Scientist: The target is a bacterial (S)-ureidoglycine aminohydrolase cupin domain-containing protein, with this sequence: MTHFPGASERSFPSMEVEGCNAWLGDVAASDDPDKTIVSGFFRMEKSDKPLVYDYTYHEMKCIFAGGFTITDETGQSVEARPGDVFYFPAGSQITFETDDFGVGFFCGQRREGEG

The starting design is a 77-residue minibinder: QPSPFQEYDQAKKEGREPDPLFVKAFEAFEAAKEKAFKRILKKYKGNKKKGSRKIRKAIQRLFREFKEAYRKAKAAQ

Folding the sequences together gives this model.
């Protein structure tokens, strides 16, 4: 068992997406090379542009704080609140927006650094 | 309508052969992703923040190219 104390309060690197105030940081990765999972935090603040992200892997995301408008490639849109859980399948395109800020805890089936 | 990825996953779950055009395009993407990962990690050794941003941008571009390659291959059948 490994404990990552205070991980939600860490400074996360900027995603450096033009027009988006978004940060993403990996906290932990499993060391199984065949079934690697990576967890960490995603933060977005009010931005000039929505964040459009193509999922190349499967990910679960729990809304940890604040809120998002989350829209998929079919046009399905959800006003997400803390405690909501999303499954983003590989191949999906997801649009994230927030009126103020939002923080998500994620667990993705990917390599550390791929997010 | 299920995405090509949803069809691939469903075929595997049911023991059916996945679409061979999807498999070919996806394997090419996976190979290109592996090459980009290795190249960028080597180039930006000691600057993990910049390396991670470069990896993300490369993978996003390669994935869009994969989707286009698959779409073209399907249209040509």
């Amino acid at each position: 068992m490994t404990h990552f104390p205070g991980a939600s309060e860490r400074s996360f690197p900027s995603m450096e997406v033009e027009g988006c105030n978004a940060w993403l940081g990996d906290v932990a990765a499993s060391d199984d090379p065949d079934k690697t999972i990576v967890s960490g935090f995603f933060r977005m603040e009010k931005s000039d542009k929505p964040l459009v992200y193509d999922y190349t892997y499967h990910e679960m995301k729990c809304i940890f704080a604040g809120g998002f408008t989350i829209t998929d490639e079919t046009g399905q849109s959800v006003e997400a609140r803390p405690g909501d859980v999303f499954y983003f399948p590989a191949g999906s395109q997801i649009t994230f927006e927030t009126d103020d800020f939002g923080v998500g805890f994620f667990c993705g089936q990917r390599r550390e650094g791929e997010g | 309508q299920p995405s090509p990825f949803q069809e691939y996953d469903q075929a595997k779950k049911e023991g059916r052969e996945p679409d061979p055009l999807f498999v070919k395009a996806f394997e090419a993407f996976e190979a290109a992703k592996e090459k980009a990962f290795k190249r960028i990690l080597k180039k930006y050794k000691g600057n993990k923040k910049k390396g991670s941003r470069k990896i993300r941008k490369a993978i996003q571009r390669l994935f869009r190219e994969f989707k286009e390659a698959y779409r073209k291959a399907k249209a040509a059948q």

Where does it sit?

Colleague: Across the target's strand residues Y53, D54 and G91 and several loops, which carry P13, M15, E16, T56, A90, R111 and E114. The binder's third helix supplies most contacts, the second reaches R111 and E114, and the first meets A90 and G91. All structures and effects on binding here are computed predictions, not measurements.

Scientist: What happens with K24A and I59Q?

Colleague: Predicted binding is about the same, so the starting design stays. Position 24, in the second helix, is off the interface either way. In the third helix, I59 rests against the target's T56 and E114. Glutamine gives up T56 but hydrogen-bonds to E114, possibly an even trade.

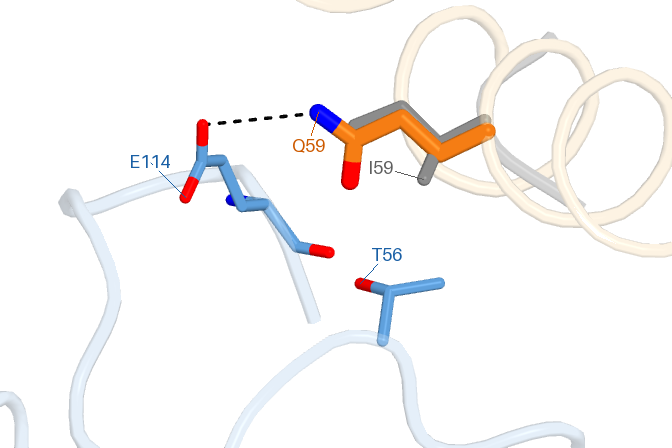
I59Q beside the target's T56 and E114, with the old side chain gray, the new one orange and target residues blue. These views use one predicted model apiece and draw its polar contacts as dashes; the text goes by what most predictions agree on, which may be fewer bonds.

Scientist: And F5W, in the first helix?

Colleague: It makes no real difference to predicted binding. Tryptophan keeps phenylalanine's contacts with the target's A90 and G91 and also reaches T56. The larger ring seems to fit without adding much.

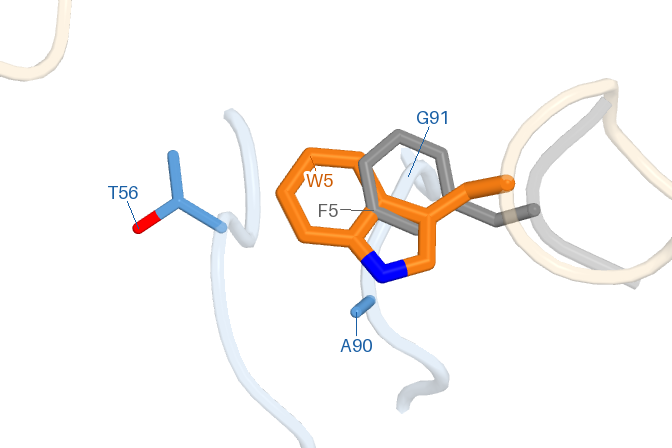
F5W with the target's T56, A90 and G91.

Scientist: What about F37L, in the second helix?

Colleague: The design is predicted to bind about as tightly. F37 lies against the target's R111 and E114, which leucine only grazes, and the binder's F63 loses contact with the target's D54. The ring at 37 appears dispensable.

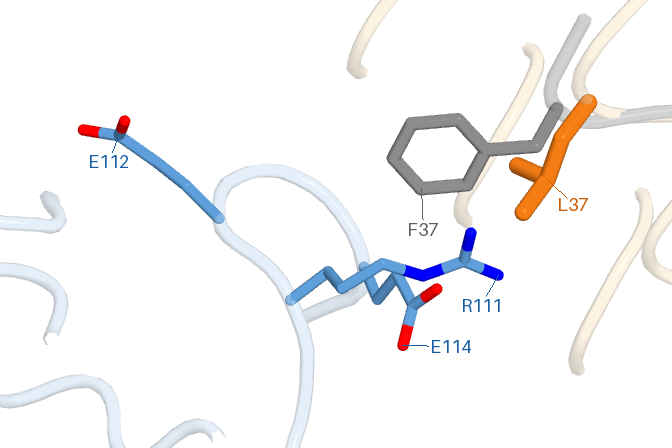
F37L with the target's R111, E112 and E114.

Scientist: How do F29R and I59R fare together?

Colleague: That design is predicted to bind far more weakly, and no reliable bound arrangement emerges. Both original side chains touch the target's T56. Long, charged replacements may suit that snug spot poorly, though either mutation could be responsible.

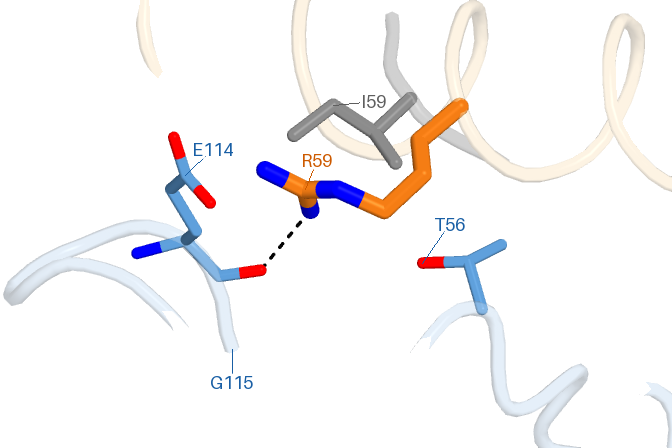
I59R with the target's T56, E114 and G115.

Scientist: What does K49E do, early in the third helix?

Colleague: It is predicted to bind more tightly, and becomes the best design so far. Lysine and glutamate both touch the target's P13, so the contacts don't explain the gain. The charge reversal may help this lysine- and arginine-rich helix itself.

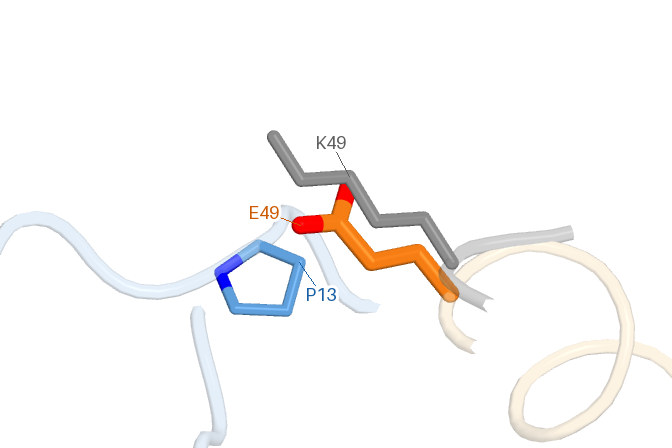
K49E with the target's P13.

Scientist: With E49 in place, what about I59N and Q60R?

Colleague: Predicted binding is much weaker, with no dependable placement on the target. I59 had covered the target's T56 and E114, while Q60 lay against Y53 and D54 and hydrogen-bonded to the D54 backbone. Disturbing these central neighbours together may remove an anchor.

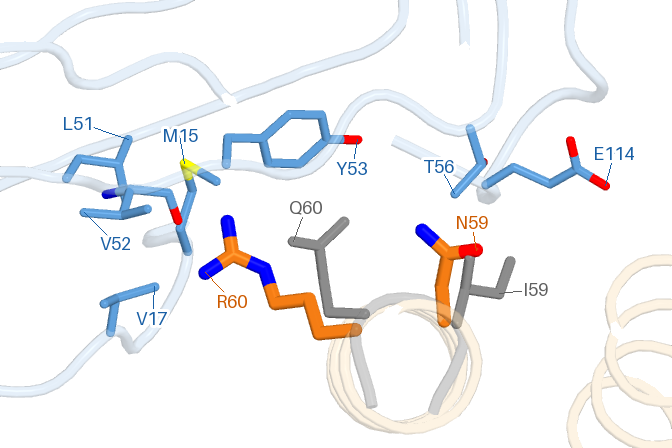
Q60R and I59N laid onto the earlier design's pose, near the target's M15, V52, Y53, T56 and E114.

Scientist: And E34R with I59V?

Colleague: The pair is predicted to bind more weakly. E34, in the second helix, forms a salt bridge with the target's R111, whereas arginine shares R111's charge and makes no lasting contact. The shorter valine keeps the target's T56 but loses E114. Either loss could matter, even though the binder's K33 now pairs with E114.

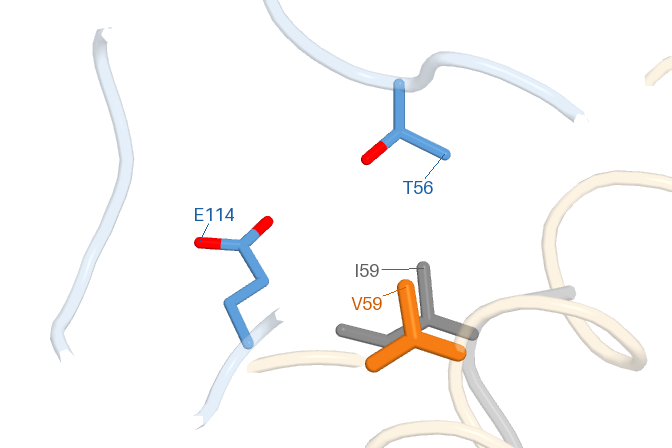
I59V with the target's T56 and E114.

Scientist: What comes of E49R and R64M?

Colleague: Much weaker binding is predicted. Arginine at 49 leaves the target's P13 and only brushes S11 and F12. Methionine at 64, late in the third helix, loses a faint contact with the target's D54, and the binder's R56 and Q60 both leave Y53. Restoring positive charge at 49 may hurt, but removing it near the acidic D54 could too.

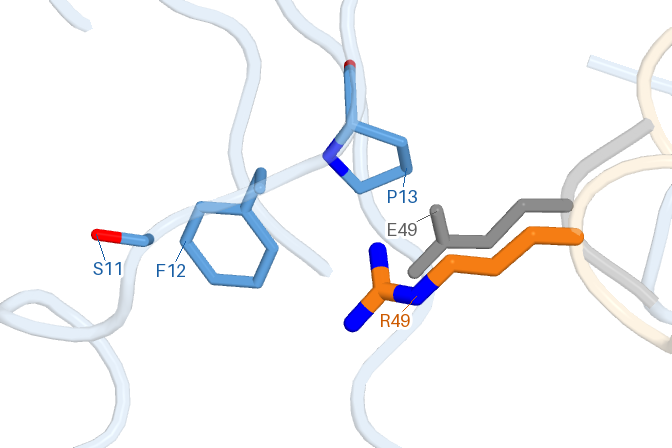
E49R with the target's S11, F12 and P13.

Scientist: How about F37W and F63L?

Colleague: This design is predicted to bind far more weakly and finds no convincing position. F37 had met the target's R111 and E114, and F63, in the third helix, had spanned D54, T56 and G91. Tryptophan may crowd its site, or leucine may cover too little of that stretch.

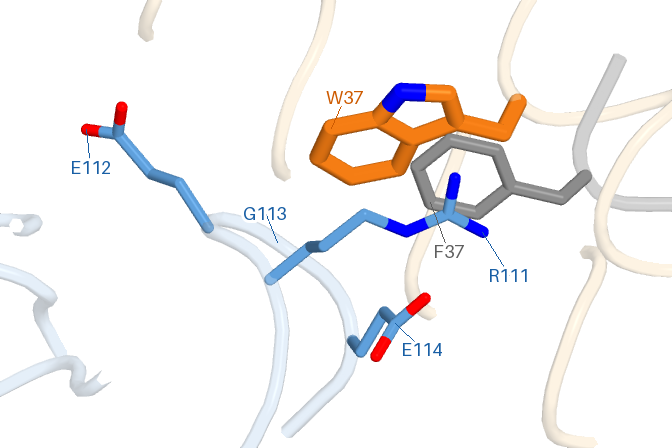
F37W with the target's R111, E112, G113 and E114.

Scientist: What does E49S change?

Colleague: Predicted binding holds level, and E49 stays. Serine touches the target's P13 just as glutamate does. Since a neutral residue serves equally well, the earlier gain probably comes from removing lysine more than from adding a negative charge.

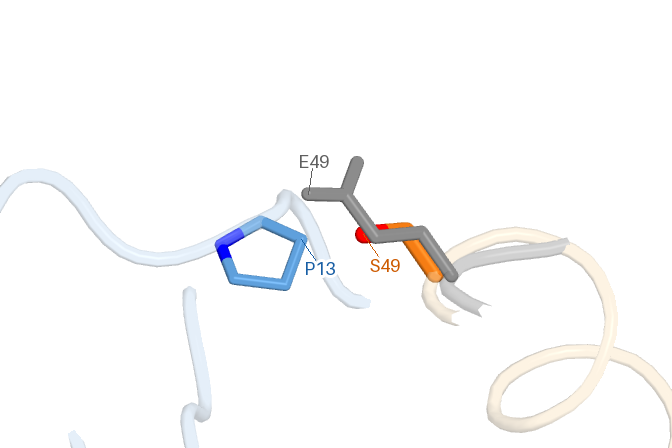
E49S with the target's P13.

Scientist: And S52N, a turn further along that helix?

Colleague: It is predicted to bind more weakly. Serine only skims the target's G113, while asparagine presses against it, and the binder's R56 loses the target's Y53. The binder's K33 gains a salt bridge to E114, but the extra bulk may nudge the helix out of place.

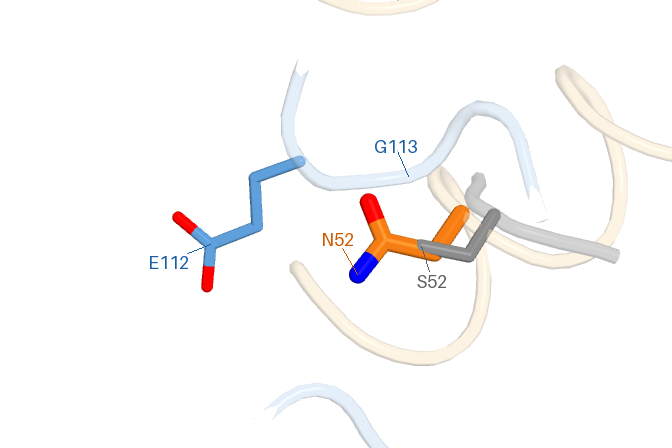
S52N with the target's E112 and G113.

Scientist: What about E34W alone?

Colleague: The prediction is for far weaker binding. Tryptophan still touches the target's R111 but cannot form glutamate's salt bridge. The binder's R56 and Q60 also lose side-chain packing around the target's Y53 and D54. With the E34R design, this suggests that R111 needs an acidic partner.

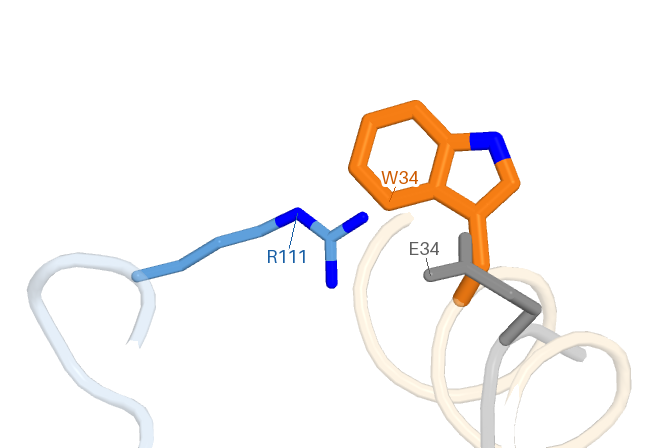
E34W with the target's R111.

Scientist: How do F5I and Q60K do?

Colleague: They are predicted to bind much more weakly. Isoleucine retains the target's A90 and G91, and the binder's S3 gains a hydrogen bond to the G91 backbone. Lysine at 60, however, loses glutamine's hold on the target's Y53 and D54, backbone hydrogen bond included. That makes Q60K the likelier cause, although it isn't tested alone.

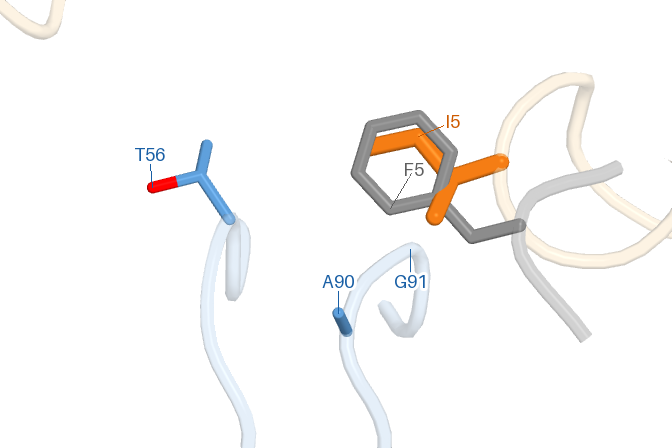
F5I with the target's T56, A90 and G91.

Scientist: And F5L with Q6M?

Colleague: This design is predicted to bind far more tightly, and is now the best design so far. Leucine keeps the target's A90 and G91. Q6 had no persistent contact, but methionine's flexible, nonpolar chain settles against the target's P89, G91 and S92. The binder's S3 also hydrogen-bonds to the G91 backbone. This broader grip plausibly outweighs I59 leaving the target's T56 and F63 leaving G91, though the credit belongs to the pair.

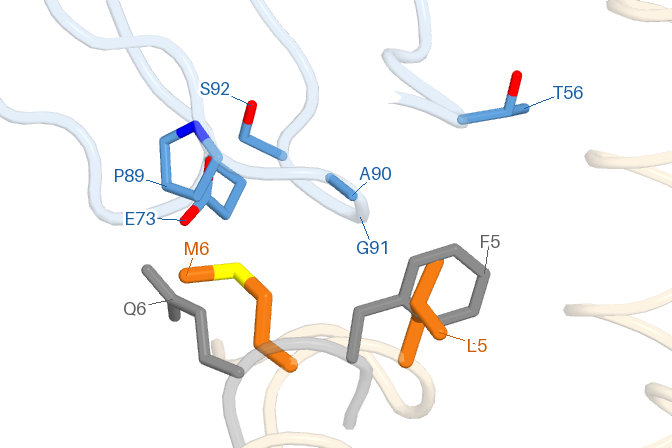
Q6M and F5L with the target's T56, E73, P89, A90, G91 and S92.

Scientist: Building on that, what about R53Q and I59L?

Colleague: Predicted binding is weaker. In the third helix, glutamine still touches the target's E16 but trades arginine's salt bridge for a hydrogen bond to the S14 backbone. Leucine keeps I59's contact with the target's E114. The binder's F29 and R56 lose the target's T56 and Y53, respectively, so the helices may sit less well. Neither mutation can be singled out.

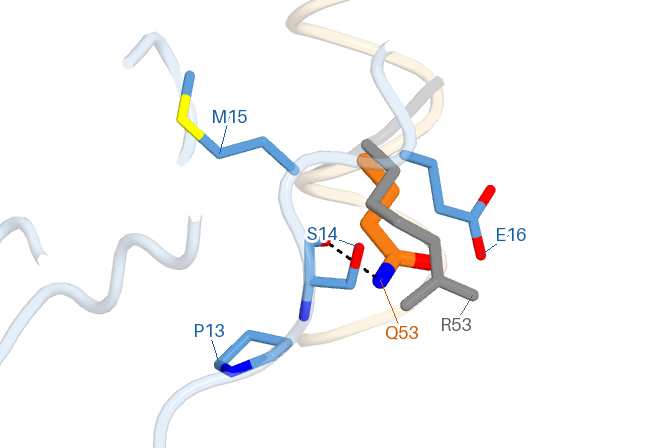
R53Q with the target's P13, S14, M15 and E16.

Scientist: What does F37Y do?

Colleague: It leaves predicted binding essentially unchanged. Tyrosine lies against the target's R111 and E114 as phenylalanine does, and its hydroxyl appears to add nothing.

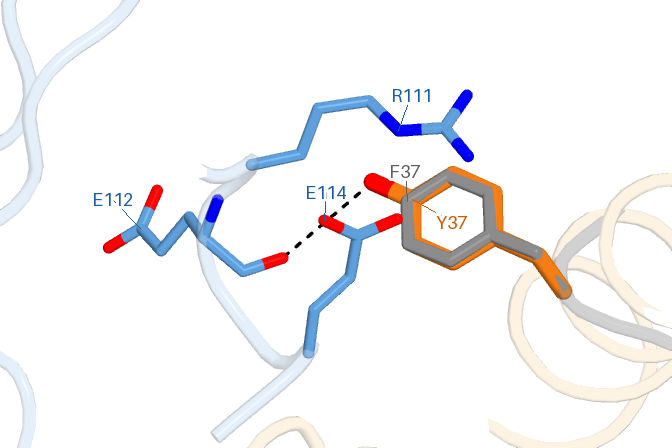
F37Y with the target's R111, E112 and E114.

Scientist: And Q1Y with I55Y?

Colleague: That combination is predicted to bind far more weakly. Position 1, at the binder's tip, hardly reaches the target's E73 either way. In the third helix, I55 only grazes the target's G113 and E114, whereas tyrosine presses on both and hydrogen-bonds to R111 and E114. Meanwhile the binder's F37 loses E114, and M6 loses the target's P89. The bulky ring may displace existing contacts to make its own.

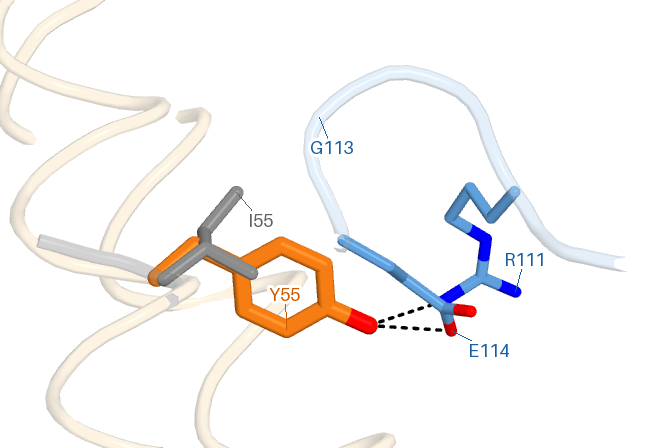
I55Y with the target's R111, G113 and E114.

Scientist: How about K54R, also in the third helix?

Colleague: Binding is predicted to stay much the same. Neither side chain engages the target, and the charge is conserved. The binder's I59 regains the target's T56, without evident benefit.

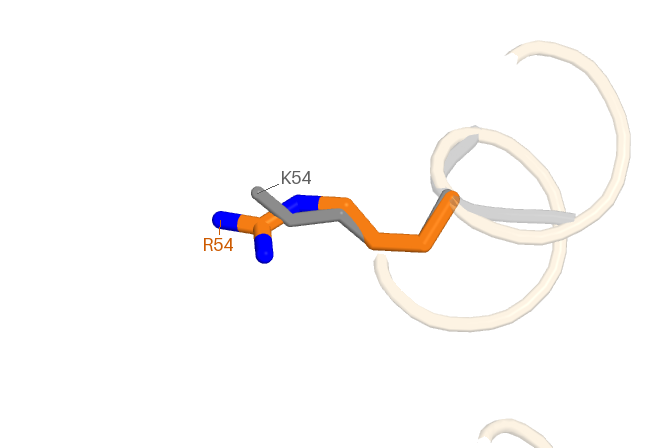
K54R, with no target residue close enough to be drawn.

Scientist: What happens with S3T and R53V?

Colleague: The design is predicted to bind more tightly, making it the best design so far. In the binder's opening loop, threonine keeps serine's hydrogen bond to the target's G91 backbone and, with its extra methyl, also contacts E73. Valine still touches the target's E16, without the salt bridge. The binder's K57 now meets E16 and its backbone, and S52 settles against the target's G113, while M6 leaves G91. A shorter side chain at 53 may let the helix sit closer, but the two mutations aren't separated.

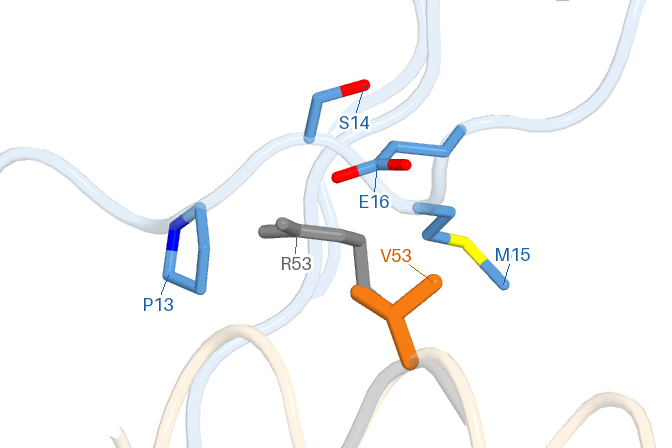
R53V with the target's P13, S14, M15 and E16.

Scientist: Which design is best overall?

Colleague: That last one, carrying S3T, F5L, Q6M, K49E and R53V. It is predicted to bind far more tightly than the start, with a confidently modelled interface: QPTPLMEYDQAKKEGREPDPLFVKAFEAFEAAKEKAFKRILKKYKGNKEKGSVKIRKAIQRLFREFKEAYRKAKAAQ

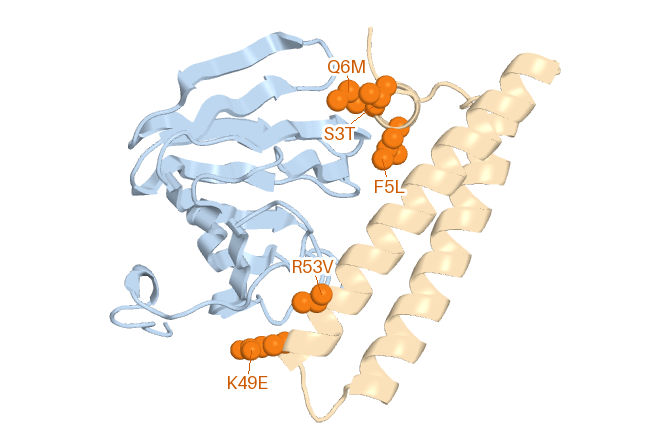
The final complex, with the target pale blue, the binder pale orange and side chains that differ from the start as orange spheres.

Scientist: So what does this target want from a binder?

Colleague: The predictions favor an acidic residue at binder position 34, facing the target's R111, and glutamine at 60, against Y53 and the D54 backbone. They favor a small hydroxyl residue at 3 and nonpolar side chains at 5 and 6, here leucine and methionine, covering the target's P89 to S92.

Along the third helix, the favored design has R56 bonding to the target's M15 and G115 backbones, F63 over D54 and T56, and R64 and K67 pairing with D54, though none is tested alone. Position 49 does well with glutamate or serine, and 52 with serine. Valine suits 53 in a design where the binder's K50 pairs with the target's E16. Position 37 accepts phenylalanine, tyrosine or leucine, and 59 isoleucine or glutamine.

The predictions disfavor replacing E34 or enlarging S52. From paired mutations, they also caution against positive charge at 49 or 60 and a large ring at 55. Added contacts seem to help only when the central ones survive.